User: The target is a MoaD/ThiS family protein from Lentisphaera.

Target sequence: MAHKVKLWGQLKHIAGEEYVEVSGAKTVKELVFHLAEQKTEISEMLLVDGQPNPSILVFVNDNQHLWENPTELQESDAITLMSPIAGG

Starting minibinder: NSVLSEKEAKRFMKKHVKLFKKQLKKVRKKNPKITDVYAEDIIDGVAEMMARKLERALKKGASVASTDADLQKLIEQIIGFLAAQ

In silico complex, binder last:
């Protein structure tokens, strides 16, 4: 249903928020698309060529989530996103 | 093989946070764009993840060995990510 997504590093800095609530996502990929729509200031960090940026480090319940993993999210899942550090 | 105890979990928390900080210091020498503010934020987040992992390990009766490996894997994932920047 809704997930409180933790933003780490550069994502947190640019968004100005540590947590963003994202609704209606059944997968990490959908969650990233919805987040990019909600927080346009980090859209270019989240998406590359209209698809989720594979360089984003994703954790689901403190375990790394690989982009090829099709597993659907559960309502209680905790999501953390960390972008590459670009520039200084 | 032994089951993780609360005493061992407190020791693991201290040990692995210290190890992460040491590894992060090495990465920061080669990547000065990781600022003090970002480093502190990352350290806090790693400590929170480790605390949650240890809490879950205690509740499910996980082994000392599997818990140690899980914490080391987390360090490797994050340090490796930062080092590749």
């Amino acid at each position: 249903m809704a997930h409180k997504v933790k933003l780490w590093g550069q994502l947190k800095h640019i968004a100005g928020e540590e947590y963003v609530e994202v609704s209606g996502a059944k997968t990490v990929k959908e969650l990233v698309f919805h987040l990019a729509e909600q927080k346009t200031e980090i859209s270019e960090m989240l998406l590359v060529d209209g698809q989720p940026n594979p360089s984003i480090l994703v954790f689901v319940n403190d375990n790394q989530h690989l982009w090829e993993n099709p597993t659907e999210l559960q309502e209680s899942d905790a999501i953390t996103l960390m972008s590459p550090i670009a520039g200084g | 093989n032994s089951v993780l105890s609360e005493k061992e979990a407190k020791r693991f928390m201290k040990k692995h946070v210290k190890l992460f900080k040491k590894q992060l210091k090495k990465v920061r020498k080669k990547n000065p764009k990781i600022t003090d503010v970002y480093a502190e934020d990352i350290i806090d987040g790693v400590a929170e993840m480790m605390a949650r992992k240890l809490e879950r390990a205690l509740k499910k009766g996980a082994s000392v060995a599997s818990t140690d490996a899980d914490l080391q894997k987390l360090i490797e994932q994050i340090i490796g990510f930062l080092a590749a920047q």

All structures and binding effects here are model predictions, so experiments might show something different.

True or false: F81W is predicted to weaken binding to the target.

Model: False; predicted binding barely shifts. Phe81, in the binder's third helix, rests against the target's Leu57, Met82, Ser83 and Pro84. Tryptophan keeps these contacts and adds a hydrogen bond to the target's Ser55 backbone. The larger ring fits but brings no clear benefit here, so the starting design stays.

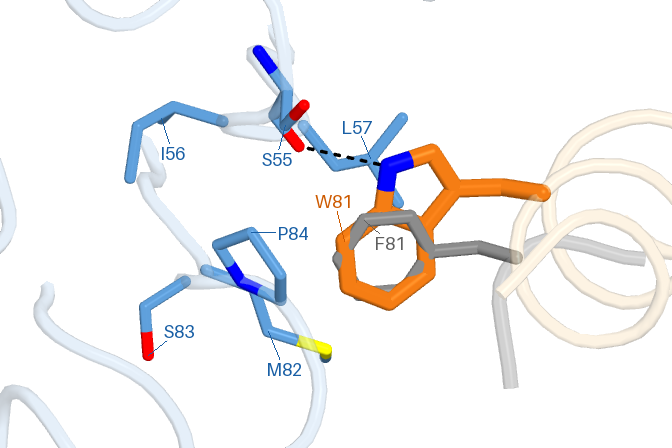
F81W, with the old side chain in gray, the new one in orange and target residues, including Ser55, Leu57, Met82 and Pro84, in blue. Each close-up shows one of several predicted models, with close polar atoms joined by dashes; the discussion ignores those that don't recur across predictions.

User: Is predicted binding worse or better with M49A?

Model: Worse. From the second helix, the binder's Met49 reaches the target's Trp8, Phe59 and Asp62. Alanine touches only Asp62, so the likely cost is lost hydrophobic packing against the aromatic rings. Methionine stays.

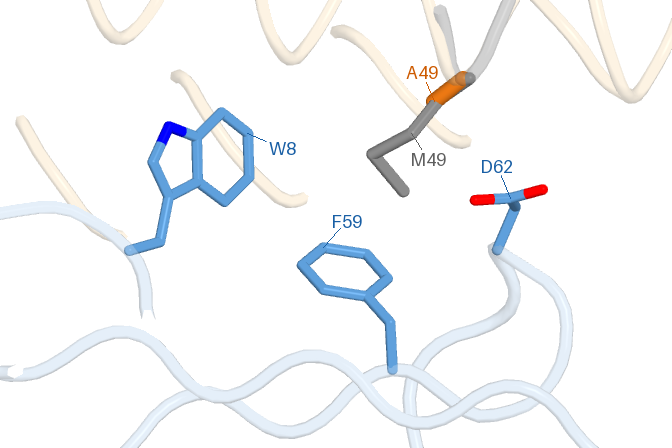
M49A beside the target's Trp8, Phe59 and Asp62.

User: Is the G45I candidate expected to retain less affinity than the best design so far?

Model: No, it is expected to hold more. The binder's Gly45, in the second helix, only grazes the target's Lys6 and Trp8. Isoleucine settles against Trp8 and Met82 on the target's strands, probably filling a hydrophobic gap. Its neighbors adjust: the binder's Tyr38 picks up Trp8 as Met49 and Ile78 leave it, and Asp41 loses a salt bridge to the target's Lys12. G45I is carried forward.

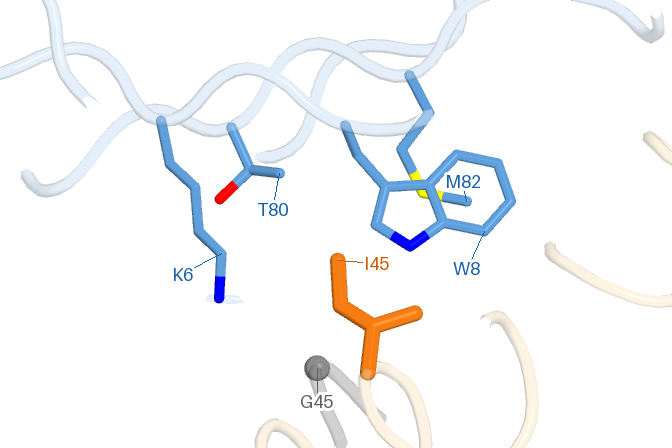
G45I with the target's Lys6, Trp8, Thr80 and Met82.

User: Does the E48V candidate bind more tightly in the predictions than the best design so far?

Model: No, less tightly. The binder's Glu48, in the second helix, forms a salt bridge with the target's Lys6, while valine makes no lasting contact. The binder's Ile45 and Ile78 also slip off the target's Met82. The cause could be the missing bridge, the shifted packing or valine's poor fit in helices; this candidate cannot separate them. It is dropped.

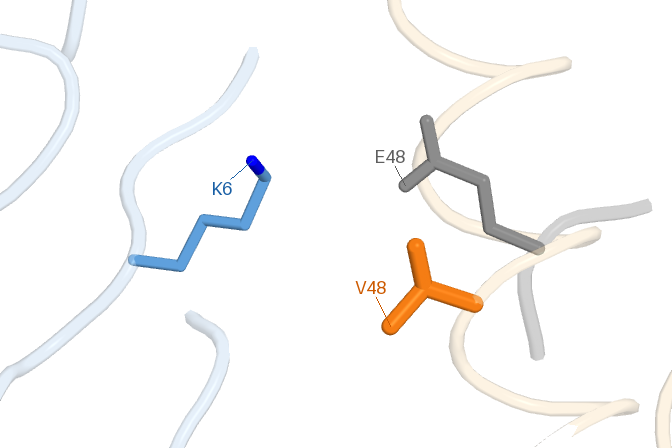
E48V near the target's Lys6.

User: True or false: K33R makes for a weaker binder in the predictions.

Model: False; computed binding hardly moves. Lys33, in a binder loop, brushes the target's Ile85 and Gly88. Arginine lies against Ile85 and hydrogen-bonds to the target's Ala86 backbone, but contacts with this possibly mobile tail seem to add little. Lysine stays.

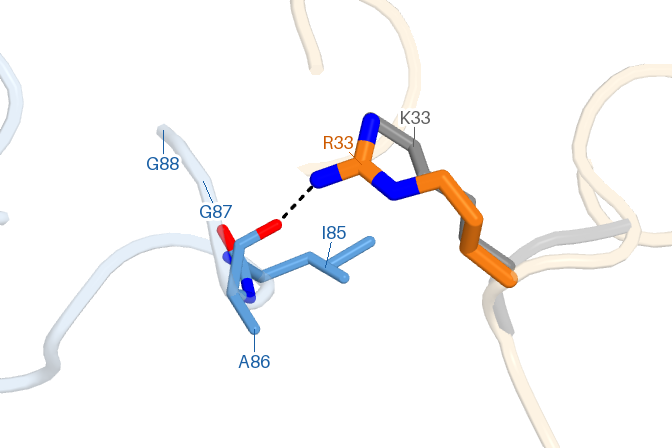
K33R alongside target residues Ile85 to Gly88.

User: Is modelled binding worse or better with F81M?

Model: Worse. In the best design so far, the binder's Phe81 lies against the target's Leu57 and Pro84. Methionine keeps both and also reaches the target's Trp8, Met82 and Ser83, while the binder's Tyr38 loses Trp8 and Ile45 loses Met82. A flexible chain may touch more and still pack less well than a flat, rigid ring. The substitution is not kept.

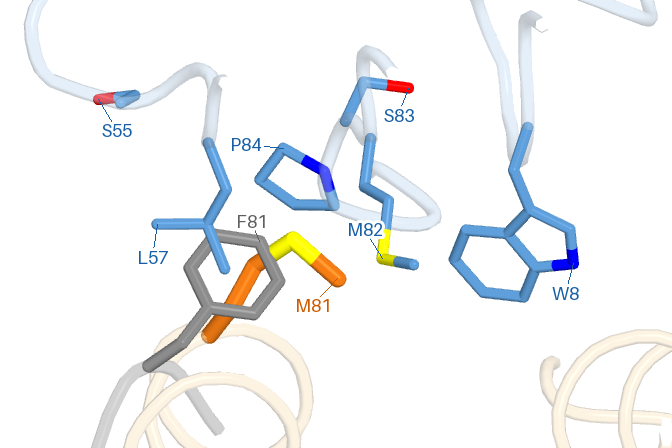
F81M among the target's Trp8, Leu57, Met82, Ser83 and Pro84.

User: Does the M49H candidate retain less predicted affinity than the best design so far?

Model: Yes, far less. The binder's Met49 now touches the target's Phe59, Asp62 and Thr80. Histidine loses Thr80 but hydrogen-bonds to the target's Asp62 and Asn61 backbone. Meanwhile, the binder's Ile42 shifts from the target's Trp8 and Met82 to Leu57. Together with the alanine result, this suggests that the position needs a long nonpolar chain, which hydrogen bonds do not replace. Methionine stays.

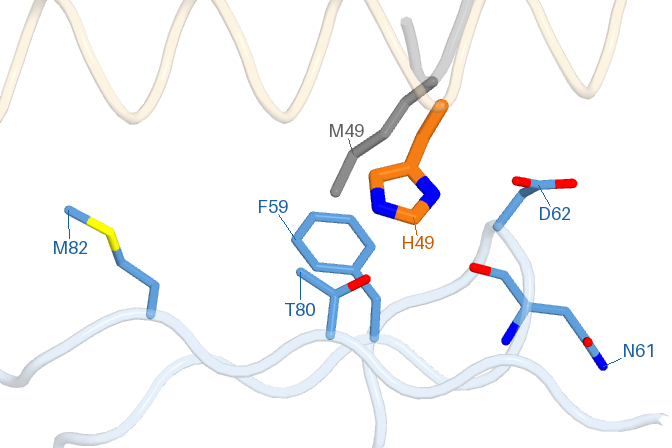
M49H with the target's Phe59, Asn61, Asp62 and Thr80.

User: Is the I42W candidate predicted to bind more tightly than the best design so far?

Model: No, less tightly. The binder's Ile42, in the second helix, sits against the target's Trp8 and Met82. Tryptophan keeps both and extends to Leu57, but the binder's Tyr38, Ile78 and Gln85 lose their hold on the target's Trp8, Met82 and Pro84, respectively. The ring probably crowds a space that isoleucine already fills, and it is dropped.

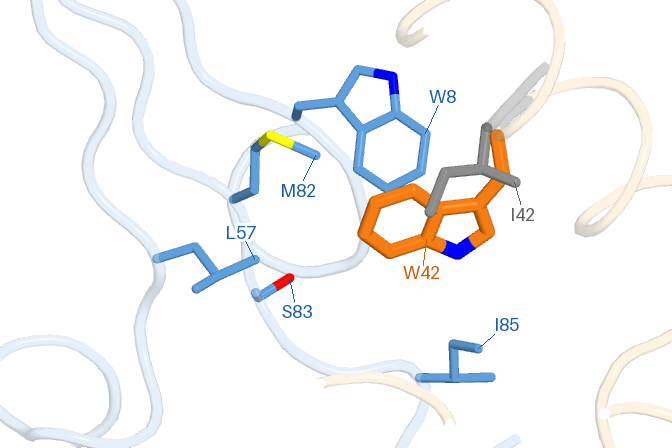
I42W beside the target's Trp8, Leu57 and Met82.

User: True or false: Q85L weakens computed binding.

Model: True, computed binding is much weaker. Gln85, at the binder's C-terminus, lies against the target's Pro84 and Ile85 and hydrogen-bonds to the backbone of the latter. Leucine keeps that packing and adds the target's Ser55, but its side chain cannot hydrogen-bond. The binder's Tyr38 and Ile78 also lose contacts. The polar link may help seat the binder, and glutamine stays.

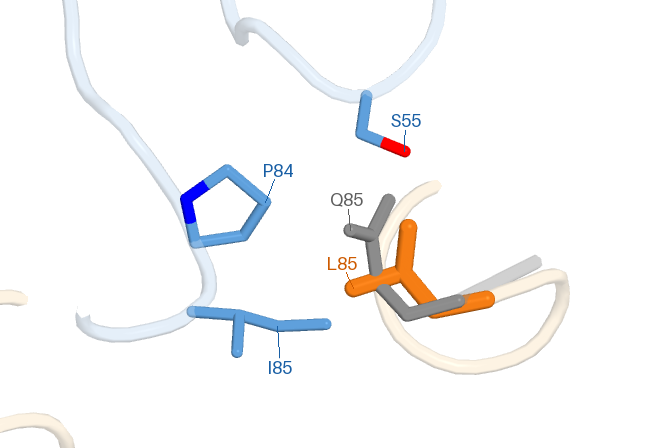
Q85L near the target's Ser55, Pro84 and Ile85, with the old binder laid onto the new pose.

User: With Ile45 now in the binder, is predicted binding worse or better with F81W?

Model: Better. Where phenylalanine touches the target's Leu57 and Pro84, tryptophan also covers Met82 and Ser83, and hydrogen-bonds to the Ser55 backbone, presumably through its ring NH. The binder's Ile78 loses Met82.

The same substitution makes little difference in the starting design, where phenylalanine already reaches Met82 and Ser83. Tryptophan may be restoring packing that loosens when Ile45 arrives. F81W joins G45I in the best design so far.

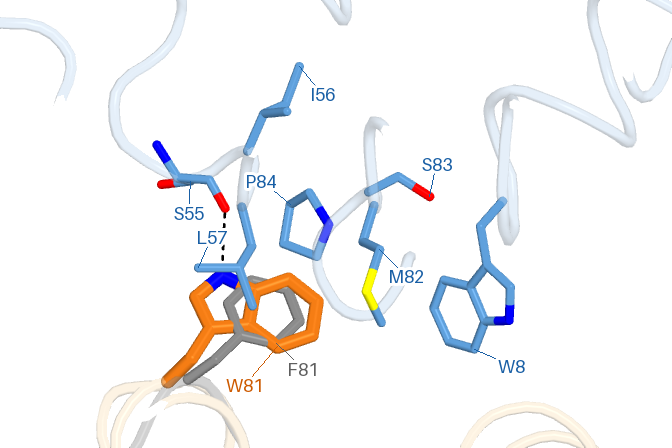
F81W with the target's Ser55, Leu57, Met82, Ser83 and Pro84.

User: Is the I42S candidate expected to retain less affinity than the best design so far?

Model: Yes, far less is expected. The binder's Ile42 packs against the target's Trp8 and Met82, but with serine the prediction finds no reliable bound arrangement, so new contacts cannot be described. A small polar side chain probably leaves this hydrophobic spot unfilled. Since tryptophan also fares worse, a medium size seems to suit it. Isoleucine stays.

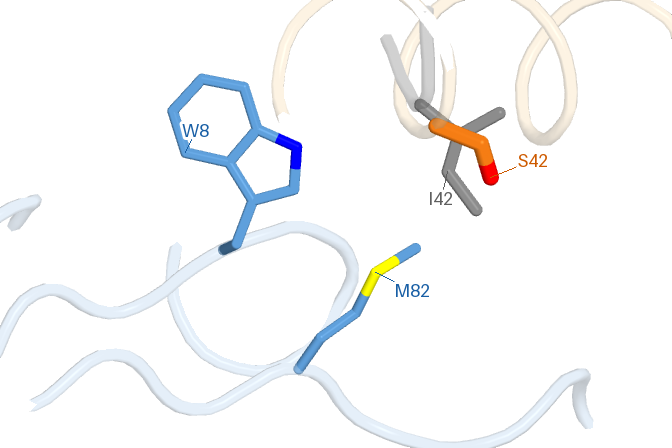
I42S with the target's Trp8 and Met82.

User: Does the E48K candidate bind more tightly in the predictions than the best design so far?

Model: No, about as tightly. The binder's Glu48 pairs with the target's Lys6, whereas lysine reverses the charge and finds no stable partner. The salt bridge therefore looks dispensable, and valine's poorer result more likely reflects its branched shape or the disturbed packing nearby. With nothing gained, glutamate stays.

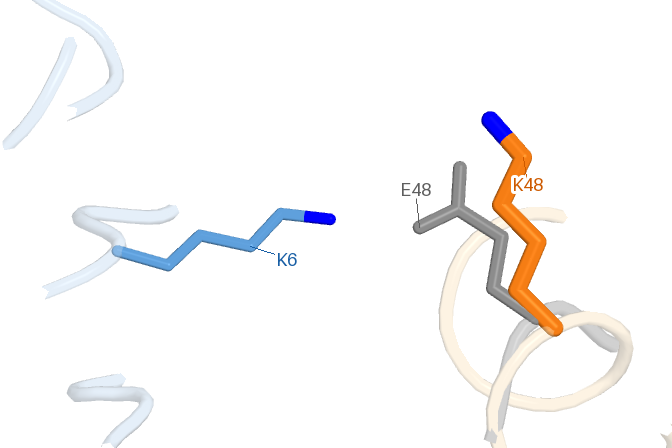
E48K near the target's Lys6.

User: True or false: R56Y is predicted to make the binder weaker.

Model: False; predicted binding is about the same. The binder's Arg56, in the second helix, forms a salt bridge with the target's Asp62 and a hydrogen bond to its Asn61 backbone. Tyrosine keeps neither. Perhaps the binder's Arg52 and Lys53 already engage that loop well enough. The design is left as it is.

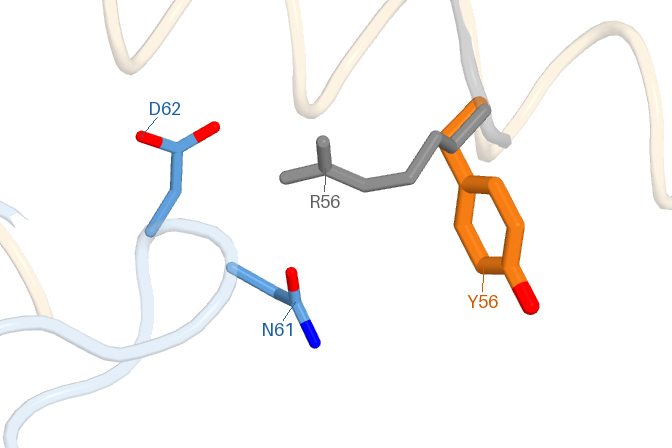
R56Y beside the target's Asn61 and Asp62.

User: Is computed binding worse or better with R52Y?

Model: Far worse. The binder's Arg52, one helical turn before Arg56, lies against the target's Asp62 and forms a salt bridge with it. Uncharged tyrosine scarcely reaches Asp62, and Arg56 loses its hydrogen bond to the target's Asn61. The binder's Lys53 gains a bridge to Asp62, apparently without making up the loss. Arg52 looks like the main partner for this acidic loop, and it stays.

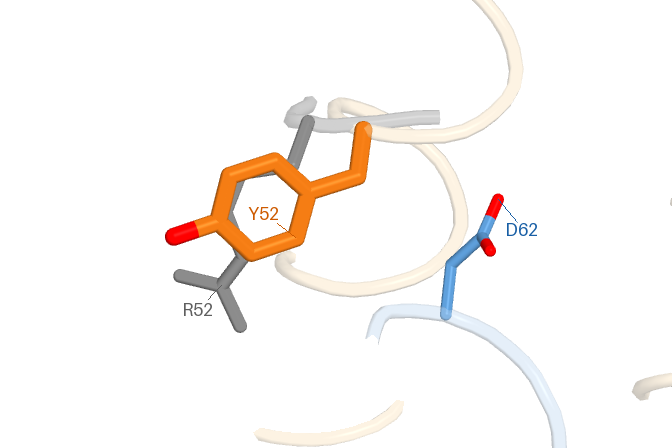
R52Y facing the target's Asp62.

User: Does the Y38F candidate retain less modelled affinity than the best design so far?

Model: No, about the same. At position 38 in the binder's second helix, both rings pack against the target's Trp8 and Ile85, so the hydroxyl seems to contribute little. Tyrosine stays.

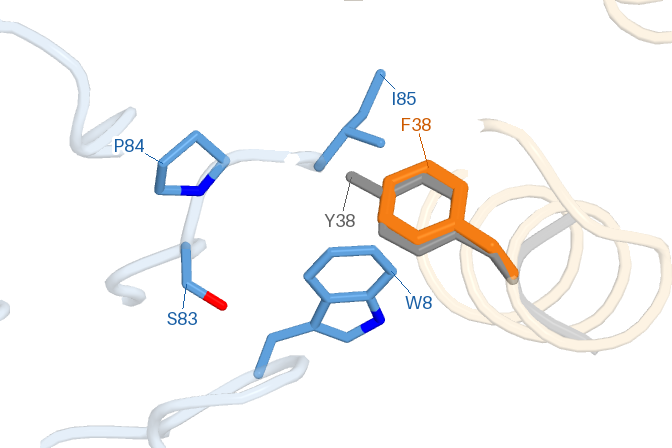
Y38F with the target's Trp8, Pro84 and Ile85.

User: Is the Q77S candidate expected to bind more tightly than the best design so far?

Model: No, it is expected to bind about equally. The binder's Gln77, in the third helix, touches and hydrogen-bonds to the target's Gln64. Serine does both too, suggesting that a shorter polar side chain suffices. The substitution is not carried forward.

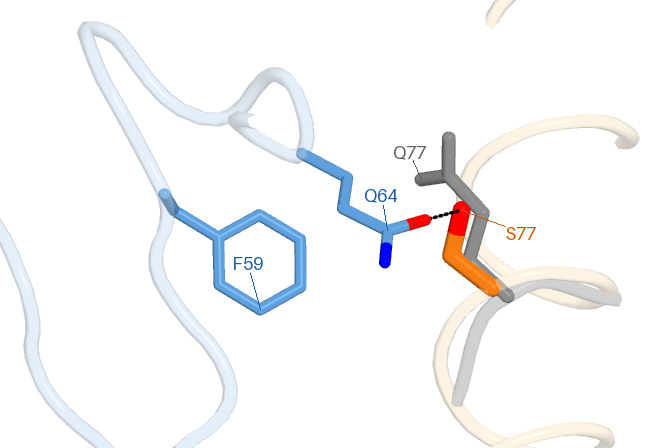
Q77S near the target's Phe59 and Gln64.

User: True or false: F12L weakens predicted binding.

Model: False; the prediction barely changes. Position 12 is in the binder's first helix, where neither phenylalanine nor leucine makes sustained contact with the target, which probably explains the result. Phenylalanine stays.

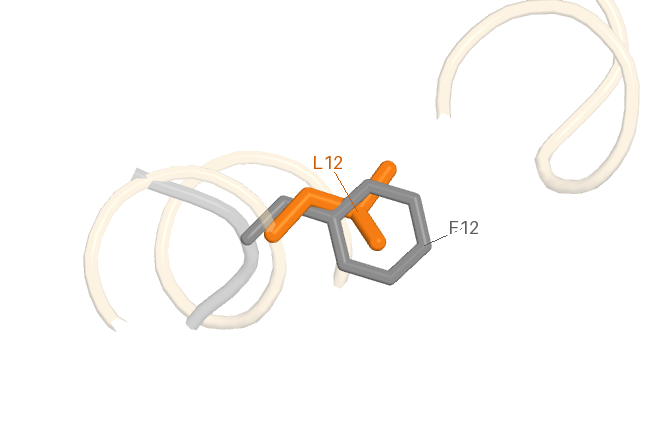
F12L, with no target residue close enough to be drawn.

User: Which design is best overall, and what does this target want from a binder?

Model: The best carries G45I and F81W, and is predicted to bind far better than the starting design, with a confidently modelled interface.

Final sequence: NSVLSEKEAKRFMKKHVKLFKKQLKKVRKKNPKITDVYAEDIIDIVAEMMARKLERALKKGASVASTDADLQKLIEQIIGWLAAQ

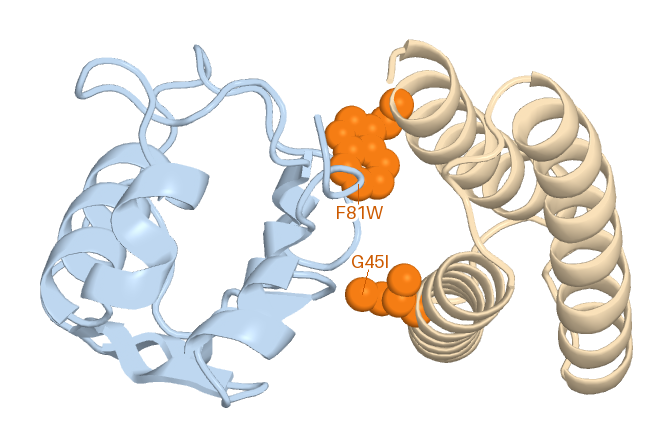
The final complex, with the target in pale blue, the binder in pale orange and the side chains that differ from the start as orange spheres.

The predictions favor well-fitted hydrophobic cover for the target's strands. That means medium-sized nonpolar side chains such as isoleucine at binder positions 42 and 45, against the target's Trp8 and Met82, and a long nonpolar one such as methionine at 49, against Phe59. Binder position 81 favors an aromatic ring over the target's Leu57 and Pro84, preferably tryptophan once Ile45 is present.

Around this patch, the predictions favor the binder's Arg52 paired with the target's Asp62, and the binder's Gln85 hydrogen-bonded to the target's Ile85 backbone. Binder positions 12, 33, 38, 56 and 77 tolerate the substitutions tried, and 48 accepts either charge.

They disfavor small or polar side chains at 42 and 49, excess bulk at 42, valine at 48, methionine at 81, and giving up the charge at 52 or the hydrogen bond at 85. Extra contacts alone do not ensure better predicted binding, especially when neighboring residues lose theirs.